The target is cytochrome c oxidase assembly factor 6 from Pneumocystis: MISIVNIPPTKSQRERCWEARDIFFQCLDKHSIVNPMTQIEKIHSLCSSEEENFRNNCAKSWIEYFKKKRVIDFQKGFYEKLK

The starting binder is a nanobody: DVQLVESGGGLVQAGGSLRVSCAASGRTFGIFWMGWFRQAPGKEREFVAAILWFNGNTYYADSVKGRFTISRDSAKNTVYLQMNSLKPEDTAVYYCAALDYRTGGPFEDAKSYKYWGQGTQVTVSS

Co-folded model of the target and the binder:
């Protein structure tokens, strides 16, 4: 009997989303983009494929959360380490 | 208004190790990348390594991967470059640089960096 396997979730949807997030944020890092919510033209020019991948693998609420968290983490790192 | 001061350069035999340091002072808010560049006589300044200040992620030029390690001590606002397995080709003046996120440039491009140190000479003898 030949099994026709529905493609199981071999990687959880959270793991796919996190991987896509990391790829997108690495592109932002490479181009020194801190706030992805305000530098939209730059991101579209420099990181559009990574952003599309992020959008395709994460729910919109998670995308908004991770973008906000990035800005908060940047600010927190500066206040805690440079004060 | 960031000041960068390198130290730790010197003469070392091929195969040896050396650590250079870069102390940052002044108005360091906004610094996103800290990087090391080097310049051999008659050559353009080339990228060596960079560290993303707020999370510590590191990147290296292919020519130094596996031999050099960039690190930071955020409490001291200091960046280090540990250089192992040194080759005569590593001989150069090593420059520390700081990239302010507001300039928005790629970390591998020297033109992205607003602040520069005076440089420290590293000489690797055969």
């Amino acid at each position: 009997m030949i099994s026709i396997v529905n493609i199981p979730p071999t990687k959880s949807q959270r793991e796919r989303c996190w991987e896509a997030r990391d790829i997108f944020f690495q592109c932002l890092d490479k181009h020194s983009i801190v706030n992805p919510m305000t530098q939209i033209e730059k991101i579209h020019s420099l990181c559009s494929s990574e952003e599309e991948n992020f959008r395709n693998n994460c729910a919109k609420s998670w995308i908004e959360y991770f973008k906000k968290k990035r800005v908060i983490d940047f600010q927190k790192g500066f206040y805690e380490k440079l004060k | 208004d960031v000041q960068l001061v390198e130290s730790g350069g010197g003469l070392v035999q091929a195969g040896g190790s050396l650590r250079v340091s870069c102390a940052a002072s002044g108005r360091t808010f906004g610094i996103f990348w800290m990087g090391w560049f080097r310049q051999a006589p008659g050559k353009e300044r080339e990228f060596v390594a960079a560290i993303l200040w707020f999370n510590g992620n590191t990147y290296y030029a292919d020519s130094v991967k596996g031999r050099f390690t960039i690190s930071r001590d955020s409490a001291k606002n200091t960046v280090y470059l540990q250089m192992n397995s040194l080759k005569p080709e590593d001989t150069a003046v090593y420059y520390c640089a700081a990239l302010d996120y507001r300039t928005g440039g790629p970390f591998e491009d020297a033109k992205s960096y607003k602040y520069w140190g005076q440089g420290t000479q590293v000489t690797v003898s055969s």

The site is mostly helical. One side is largely polar, with target residues Q26, D29 and K30 leading into a loop that carries S32 and V34. The other offers the hydrophobic F74, F78 and L82 among the charged R70, D73 and K81.

Numbering runs sequentially along each chain, without an antibody scheme. Every edit is to the binder, and each variant is made from and compared with the best design so far, called the template. Nothing here has been measured: structures and effects on binding are all computed predictions.

Problem: The starting nanobody has no reliably modelled position on the target. What happens with F29Y in CDR1 and Y59R in CDR2?

Solution: Predicted affinity decreases. One edit adds a hydroxyl and the other trades a ring for a positive charge, but neither design settles on the target, so contacts cannot explain the loss. The starting design remains the template.

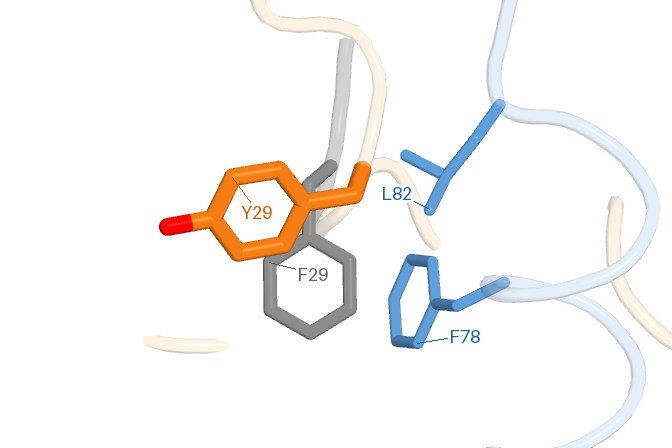
F29Y is shown with the old side chain in gray, the new one in orange, and target residues F78 and L82 in blue. These views use one predicted model apiece and draw its polar contacts as dashes; some don't hold up in repeat predictions, and the text doesn't count them.

Problem: Suppose two neighboring CDR2 rings are removed, through W53L and F54G. Which way does the prediction move?

Solution: The pair is expected to hurt. Leucine and glycine offer less surface to bury, although with the placement still uncertain, that is only a possible reason. Both edits are dropped.

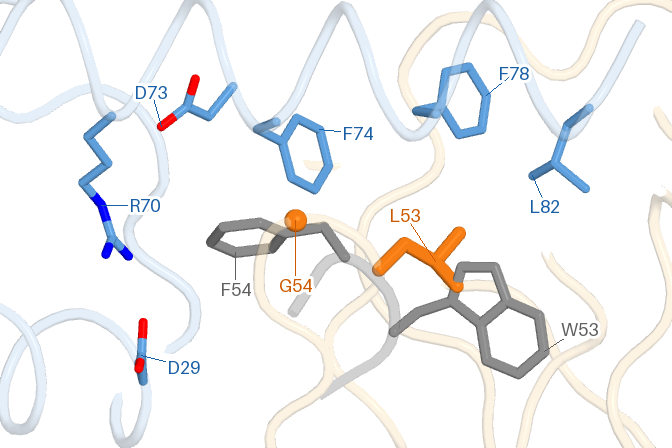
W53L and F54G appear with target residues including R70, F74 and F78.

Problem: What about T28Y, adding a ring to CDR1, together with F54D, putting an acid in CDR2?

Solution: This is another predicted loss. No dependable arrangement of the two proteins emerges to explain it, and the template stands.

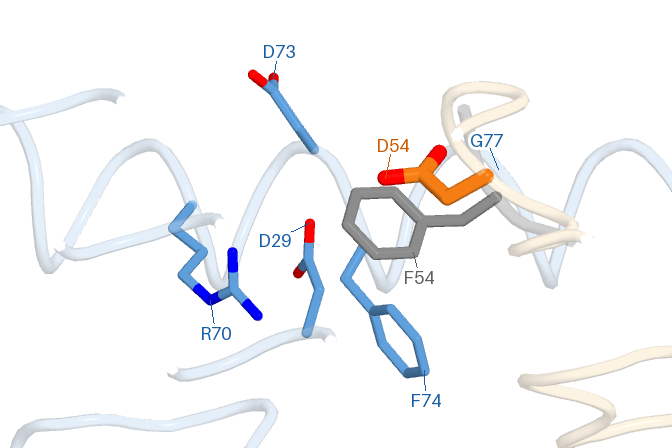
F54D is drawn with target residues including D29, R70 and D73.

Problem: F54Y adds a single hydroxyl to that CDR2 ring. Does it matter?

Solution: Predicted affinity increases, and the nanobody now takes up a defined position. Y54 hydrogen-bonds to target R70 and rests against target D73 and F74. Tyrosine plausibly suits this mixed patch by offering both a ring and a polar tip. The edit stands alone, so it earns the credit and enters the template.

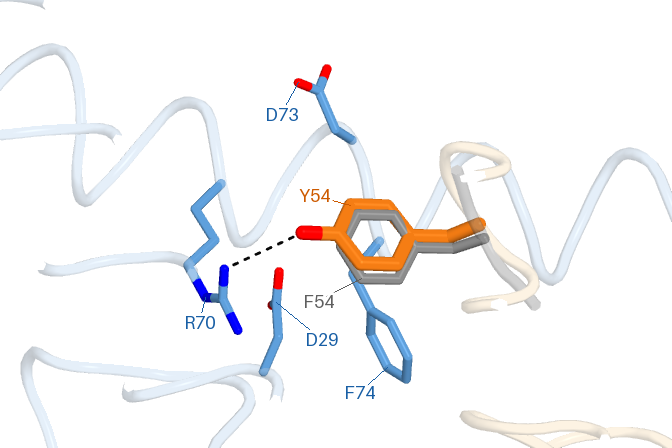
F54Y is shown with target D29, R70, D73 and F74.

Problem: How does the template respond to W33F in CDR1 with Y54M in CDR2?

Solution: Predicted affinity is far lower, and the defined position is lost. In the template, W33 lies against target D29 and hydrogen-bonds to its backbone. Phenylalanine lacks tryptophan's NH donor, while methionine lacks the hydroxyl that Y54 offers target R70. Either loss could matter, and neither edit is kept.

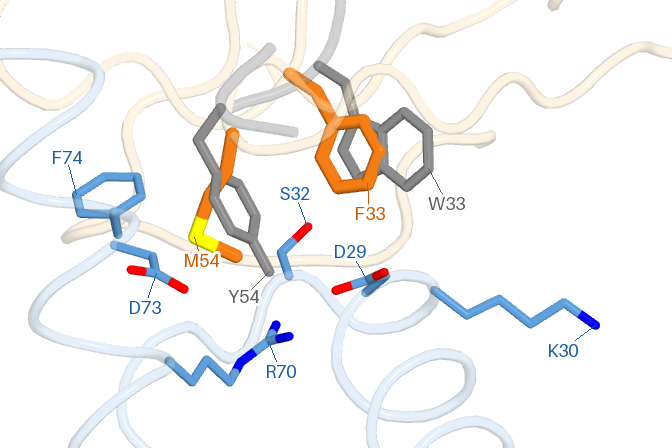
W33F and Y54M appear with target residues including D29, R70 and F74.

Problem: In CDR3, Y101F removes a hydroxyl and G105M adds a long side chain. What follows?

Solution: The pair is predicted to impair binding severely. The template's Y101 touches target V34, F74 and F78, and its G105 backbone hydrogen-bonds to target S32. The variant has no trustworthy placement, so this comparison cannot say which edit is responsible. The template is unchanged.

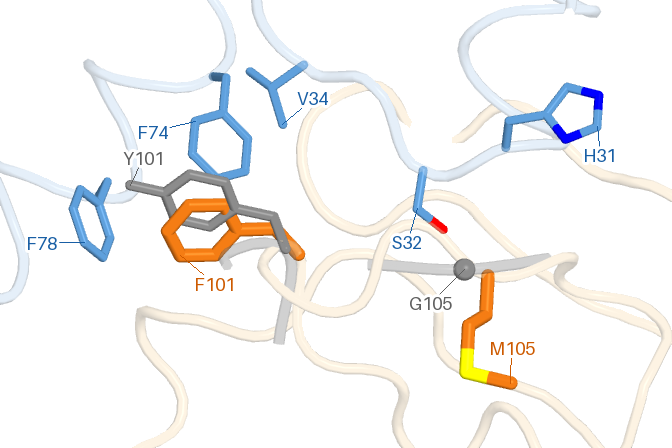
Y101F and G105M are drawn with target H31, S32, V34, F74 and F78.

Problem: Now pair Y101F with N55R in CDR2. What should we expect?

Solution: This time there is a predicted gain, and both edits are carried forward. N55 only grazes target D29, whereas R55 forms a salt bridge with it, despite lying near the positive target R70. F101 keeps target V34 and F74 but lets go of F78. The salt bridge is a likely source of the gain, and suspicion for the previous loss shifts toward G105M, though neither edit is isolated.

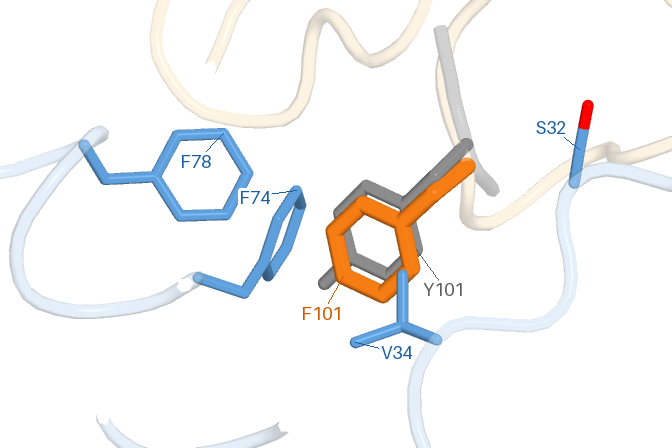
Y101F is shown with target S32, V34, F74 and F78.

Problem: What do two branched aliphatic side chains do in CDR3, through F101I and G105L?

Solution: Predicted affinity is lower, so the template stays. I101 meets target S32, V34 and F74, and L105 preserves the backbone bond to S32, but the nanobody shifts. Binder I31, W33 and R55 gain contacts, while binder F32 loses its hold on target D29, S32 and V34. The new contacts apparently do not repay that loss.

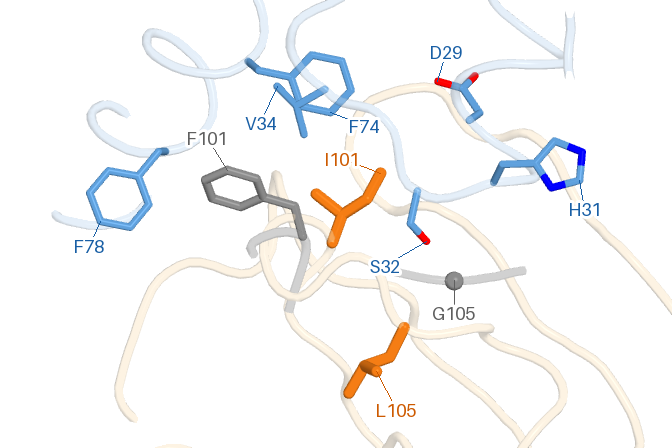
F101I and G105L appear with target residues including S32, V34 and F74.

Problem: Two CDR1 phenylalanines change together, as F29I and F32Y. How does this variant fare?

Solution: It brings a large predicted loss and is discarded. In the template, F29 leans on target F78, and F32 nestles among target D29, S32, V34 and F74. An extra hydroxyl may fit poorly in such close surroundings, but the variant's placement is too uncertain to show it.

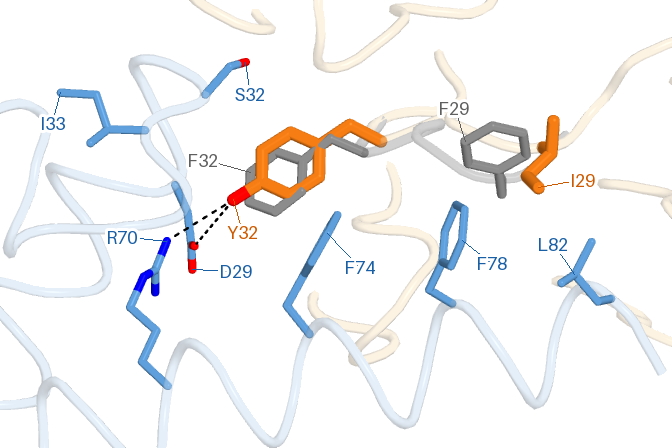
F29I and F32Y are drawn with target residues including S32, F74 and F78.

Problem: What is the effect of one added hydroxyl in CDR3, F107Y?

Solution: Predicted affinity decreases sharply, and no reliable complex remains. F107 lies against target K30, and their backbones share a hydrogen bond. Tyrosine could in principle make both contacts, so they do not explain the result; perhaps the hydroxyl disturbs the loop's own packing. F107 stays.

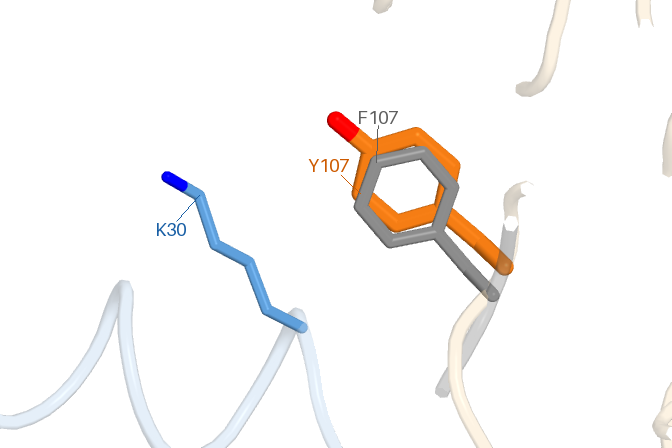
F107Y is shown with target K30.

Problem: Suppose we enlarge two residues, with F29W in CDR1 and G104I in CDR3. What then?

Solution: The edits are expected to hurt greatly and are set aside. The template's F29 contacts target F78 and its G104 just brushes target S32, whereas the variant finds no settled position. Tryptophan may be too large, or isoleucine may prevent a turn that glycine allows.

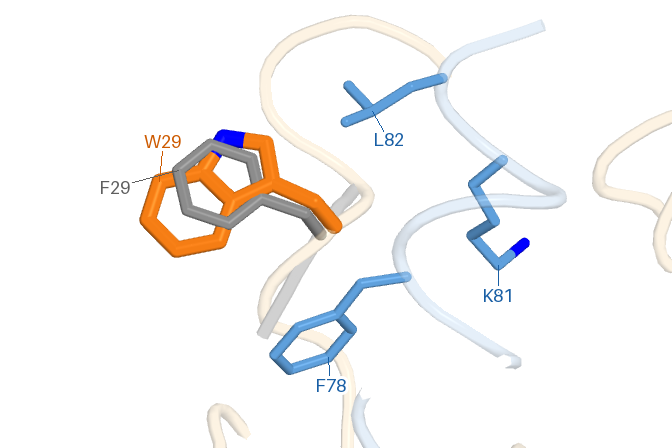
F29W appears with target F78, K81 and L82.

Problem: T28V makes CDR1 less polar, and F101H makes CDR3 more so. What is the net result?

Solution: Predicted affinity is much lower, and the binding arrangement becomes uncertain. T28 hardly reaches target L82, while F101 sits against target V34 and F74. A polar ring on that hydrophobic patch is the likelier cause, though unproven. Neither edit is retained.

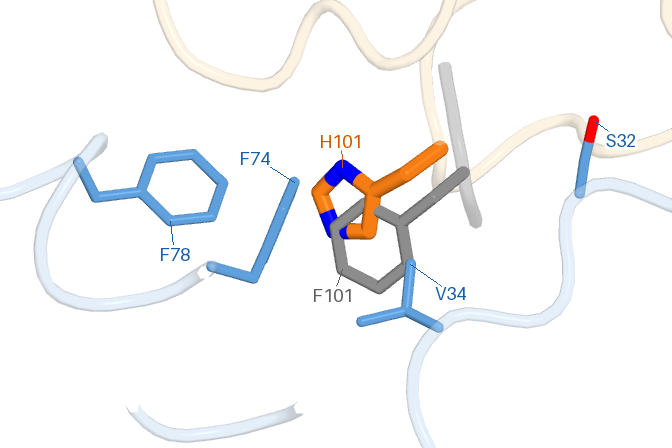
F101H is drawn with target S32, V34, F74 and F78.

Problem: What happens when F29I comes with a change to its CDR1 neighbor, G30L?

Solution: The pair is predicted to impair binding, and the template holds. I29 keeps target F78 and adds L82, but L30 makes no lasting contact where G30 skims F78. Binder Y59 also loses its hydrogen bond to target Q26. Since I29 is compatible with a defined complex here, F32Y looks the more disruptive half of the earlier pair.

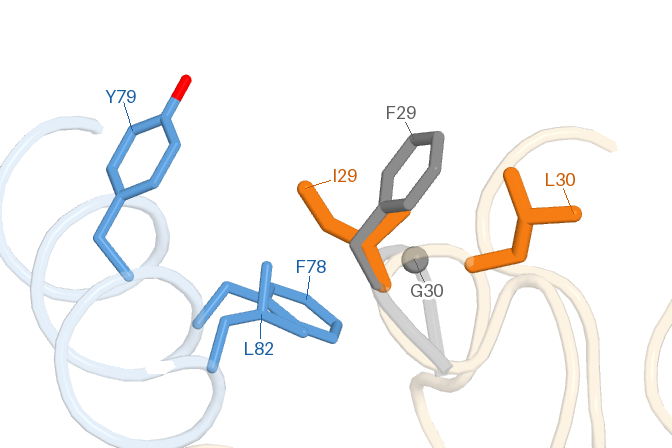
F29I and G30L are shown with target F78, Y79 and L82.

Problem: How do two polar replacements in CDR2, L52H and Y59N, affect the design?

Solution: Predicted affinity decreases steeply, and both are rejected. In the template, L52 rests on target D29, while Y59 hydrogen-bonds to target Q26 and lies along K30. Asparagine may be too short for that role, or histidine may crowd its neighbors. The variant cannot be placed well enough to decide.

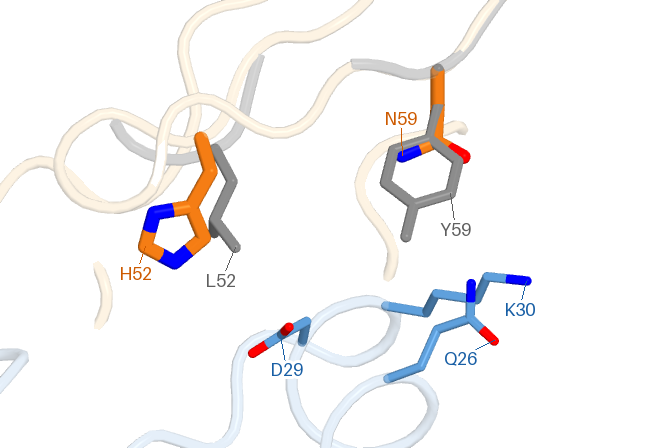
L52H and Y59N are overlaid on the template's pose, with target Q26, D29 and K30.

Problem: W33S takes a ring system out of CDR1, and L99Y puts a ring into CDR3. Where does that leave us?

Solution: The predicted loss is large, with no clear binding position, so the template remains. Serine is probably too small to reproduce W33's packing and hydrogen bond at target D29, and L99 has only a glancing contact with target S32 to build on. Both replacements of W33 have now fared badly, although each comes with another edit.

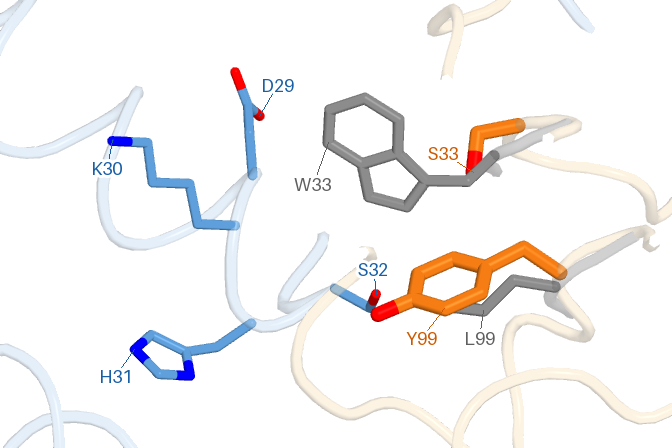
W33S and L99Y are overlaid on the template's pose, with target D29, K30, H31 and S32.

Problem: What if F32L in CDR1 accompanies F101Y, which restores the original CDR3 tyrosine?

Solution: This is expected to hurt, and the placement again becomes unreliable. The template's F32 and F101 both touch target V34 and F74. An earlier template sits on the target with Y101, so losing the ring at position 32 is the more plausible cause. Both phenylalanines stay.

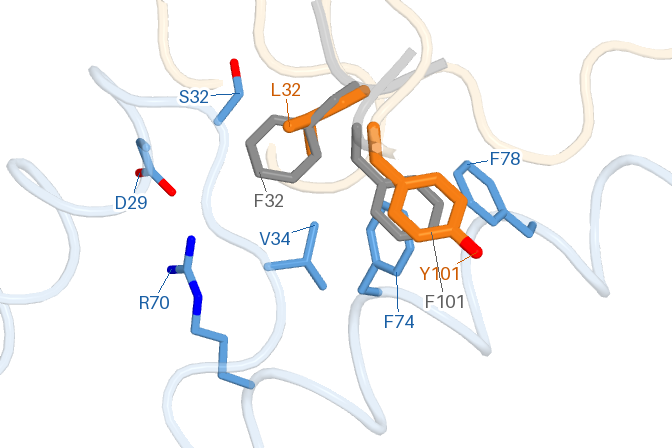
F32L and F101Y appear with target residues including S32, V34 and F74.

Problem: Two side chains get shorter, through F29A in CDR1 and E108D in CDR3. Which way does it go?

Solution: Predicted affinity is higher, and this variant becomes the template. A29 still touches target F78 and now meets L82, although binder F32 loses contact with target D29. Neither acid at position 108 steadily engages the target. Alanine may let CDR1 approach the helix more closely, but an indirect effect of D108 cannot be excluded.

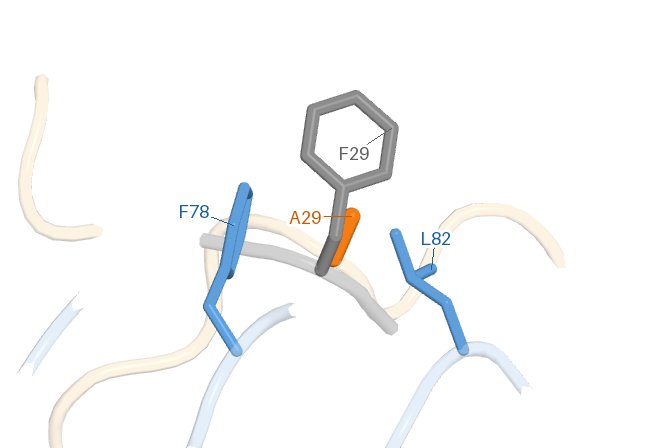
F29A is drawn with target F78 and L82.

Problem: In CDR2, L52N introduces an amide and Y54F restores the starting phenylalanine. What is the outcome?

Solution: Predicted affinity increases greatly, and both edits are kept. N52 touches target D29 only lightly compared with leucine, while binder N57 gains a hydrogen bond to that acid and binder R55 packs against it. Removing a greasy neighbor may give the acid better polar surroundings.

In the outgoing template, Y54 no longer hydrogen-bonds to target R70, so its hydroxyl may be dispensable; F54 lies against R70 as well as D73 and F74. Elsewhere, target K81 trades packing with binder W53 for binder A29, and binder Y59 loses its bond to target Q26. The credit cannot be divided between the edits.

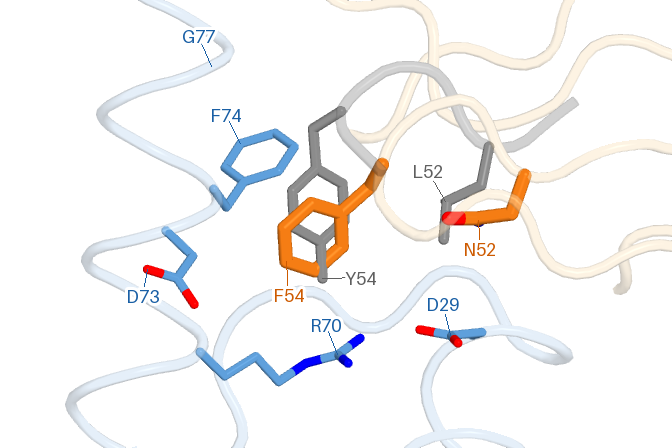
L52N and Y54F are shown with target residues including D29, R70, D73 and F74.

Problem: What comes of W53Y in CDR2 combined with G105Q in CDR3?

Solution: The pair is predicted to improve binding and is adopted. Y53, like the tryptophan, only grazes target K81, and Q105 keeps the backbone bond to target S32. Binder G104 gains a backbone hydrogen bond to target K42, while binder W33 loses a bond to target S32 and binder R55 loses its packing on target D29. A small adjustment of CDR3 may explain the gain, but neither edit is tested alone.

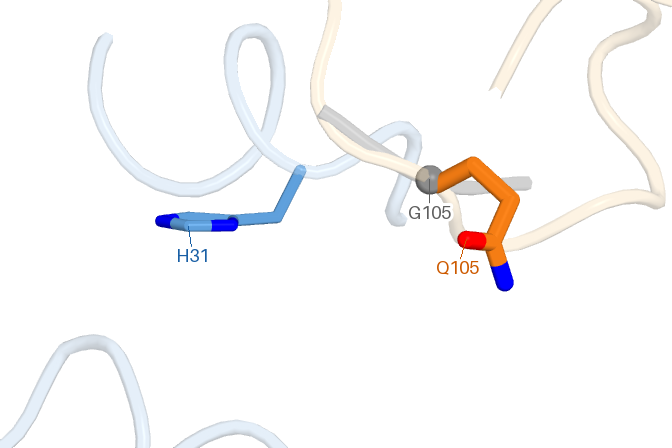
G105Q appears with target H31.

That variant is the best overall, with a confidently modelled interface and far higher predicted affinity than the start. It carries F29A, L52N, W53Y, N55R, Y101F, G105Q and E108D.

Its sequence is: DVQLVESGGGLVQAGGSLRVSCAASGRTAGIFWMGWFRQAPGKEREFVAAINYFRGNTYYADSVKGRFTISRDSAKNTVYLQMNSLKPEDTAVYYCAALDFRTGQPFDDAKSYKYWGQGTQVTVSS

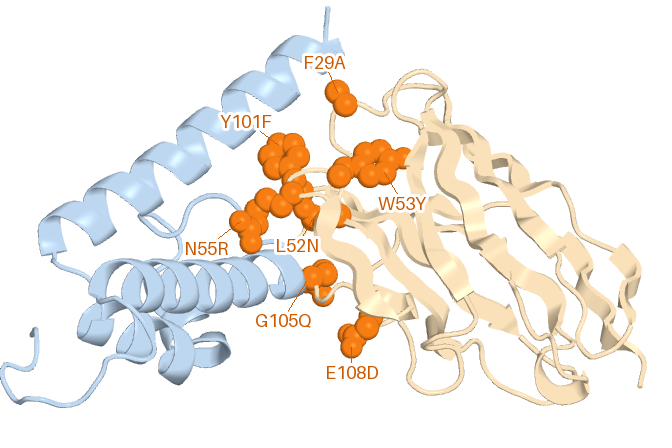
The final complex shows the target in pale blue and the binder in pale orange, with side chains that differ from the start as orange spheres.

So what does this target want? On its hydrophobic side, the predictions favor plain aromatic rings: binder F32 and F101 against target V34 and F74, and binder F54 across target R70, D73 and F74. Position 54 depends on context, since tyrosine is expected to help in the starting design. At binder position 29, alanine is enough to meet target F78, K81 and L82.

Around target D29, the predictions favor a positive charge and hydrogen-bond donors. Binder R55 supplies the salt bridge, N57 a hydrogen bond and W33 a bond to the backbone, with a small polar N52 nearby. CDR3 adds hydrogen bonds through its own backbone, from G104 to target K42, Q105 to target S32 and F107 to target K30, whose side chain is flanked by binder F107 and Y59. Position 105 need not be glycine: glutamine accompanies a predicted gain, whereas the hydrophobic methionine and leucine accompany losses.

The clearest thing to avoid is a hydroxyl on binder F107. The predictions also disfavor replacing binder F32 or W33, putting histidine or isoleucine at 101, and removing the ring at 54 or 59, though these warnings all rest on paired edits.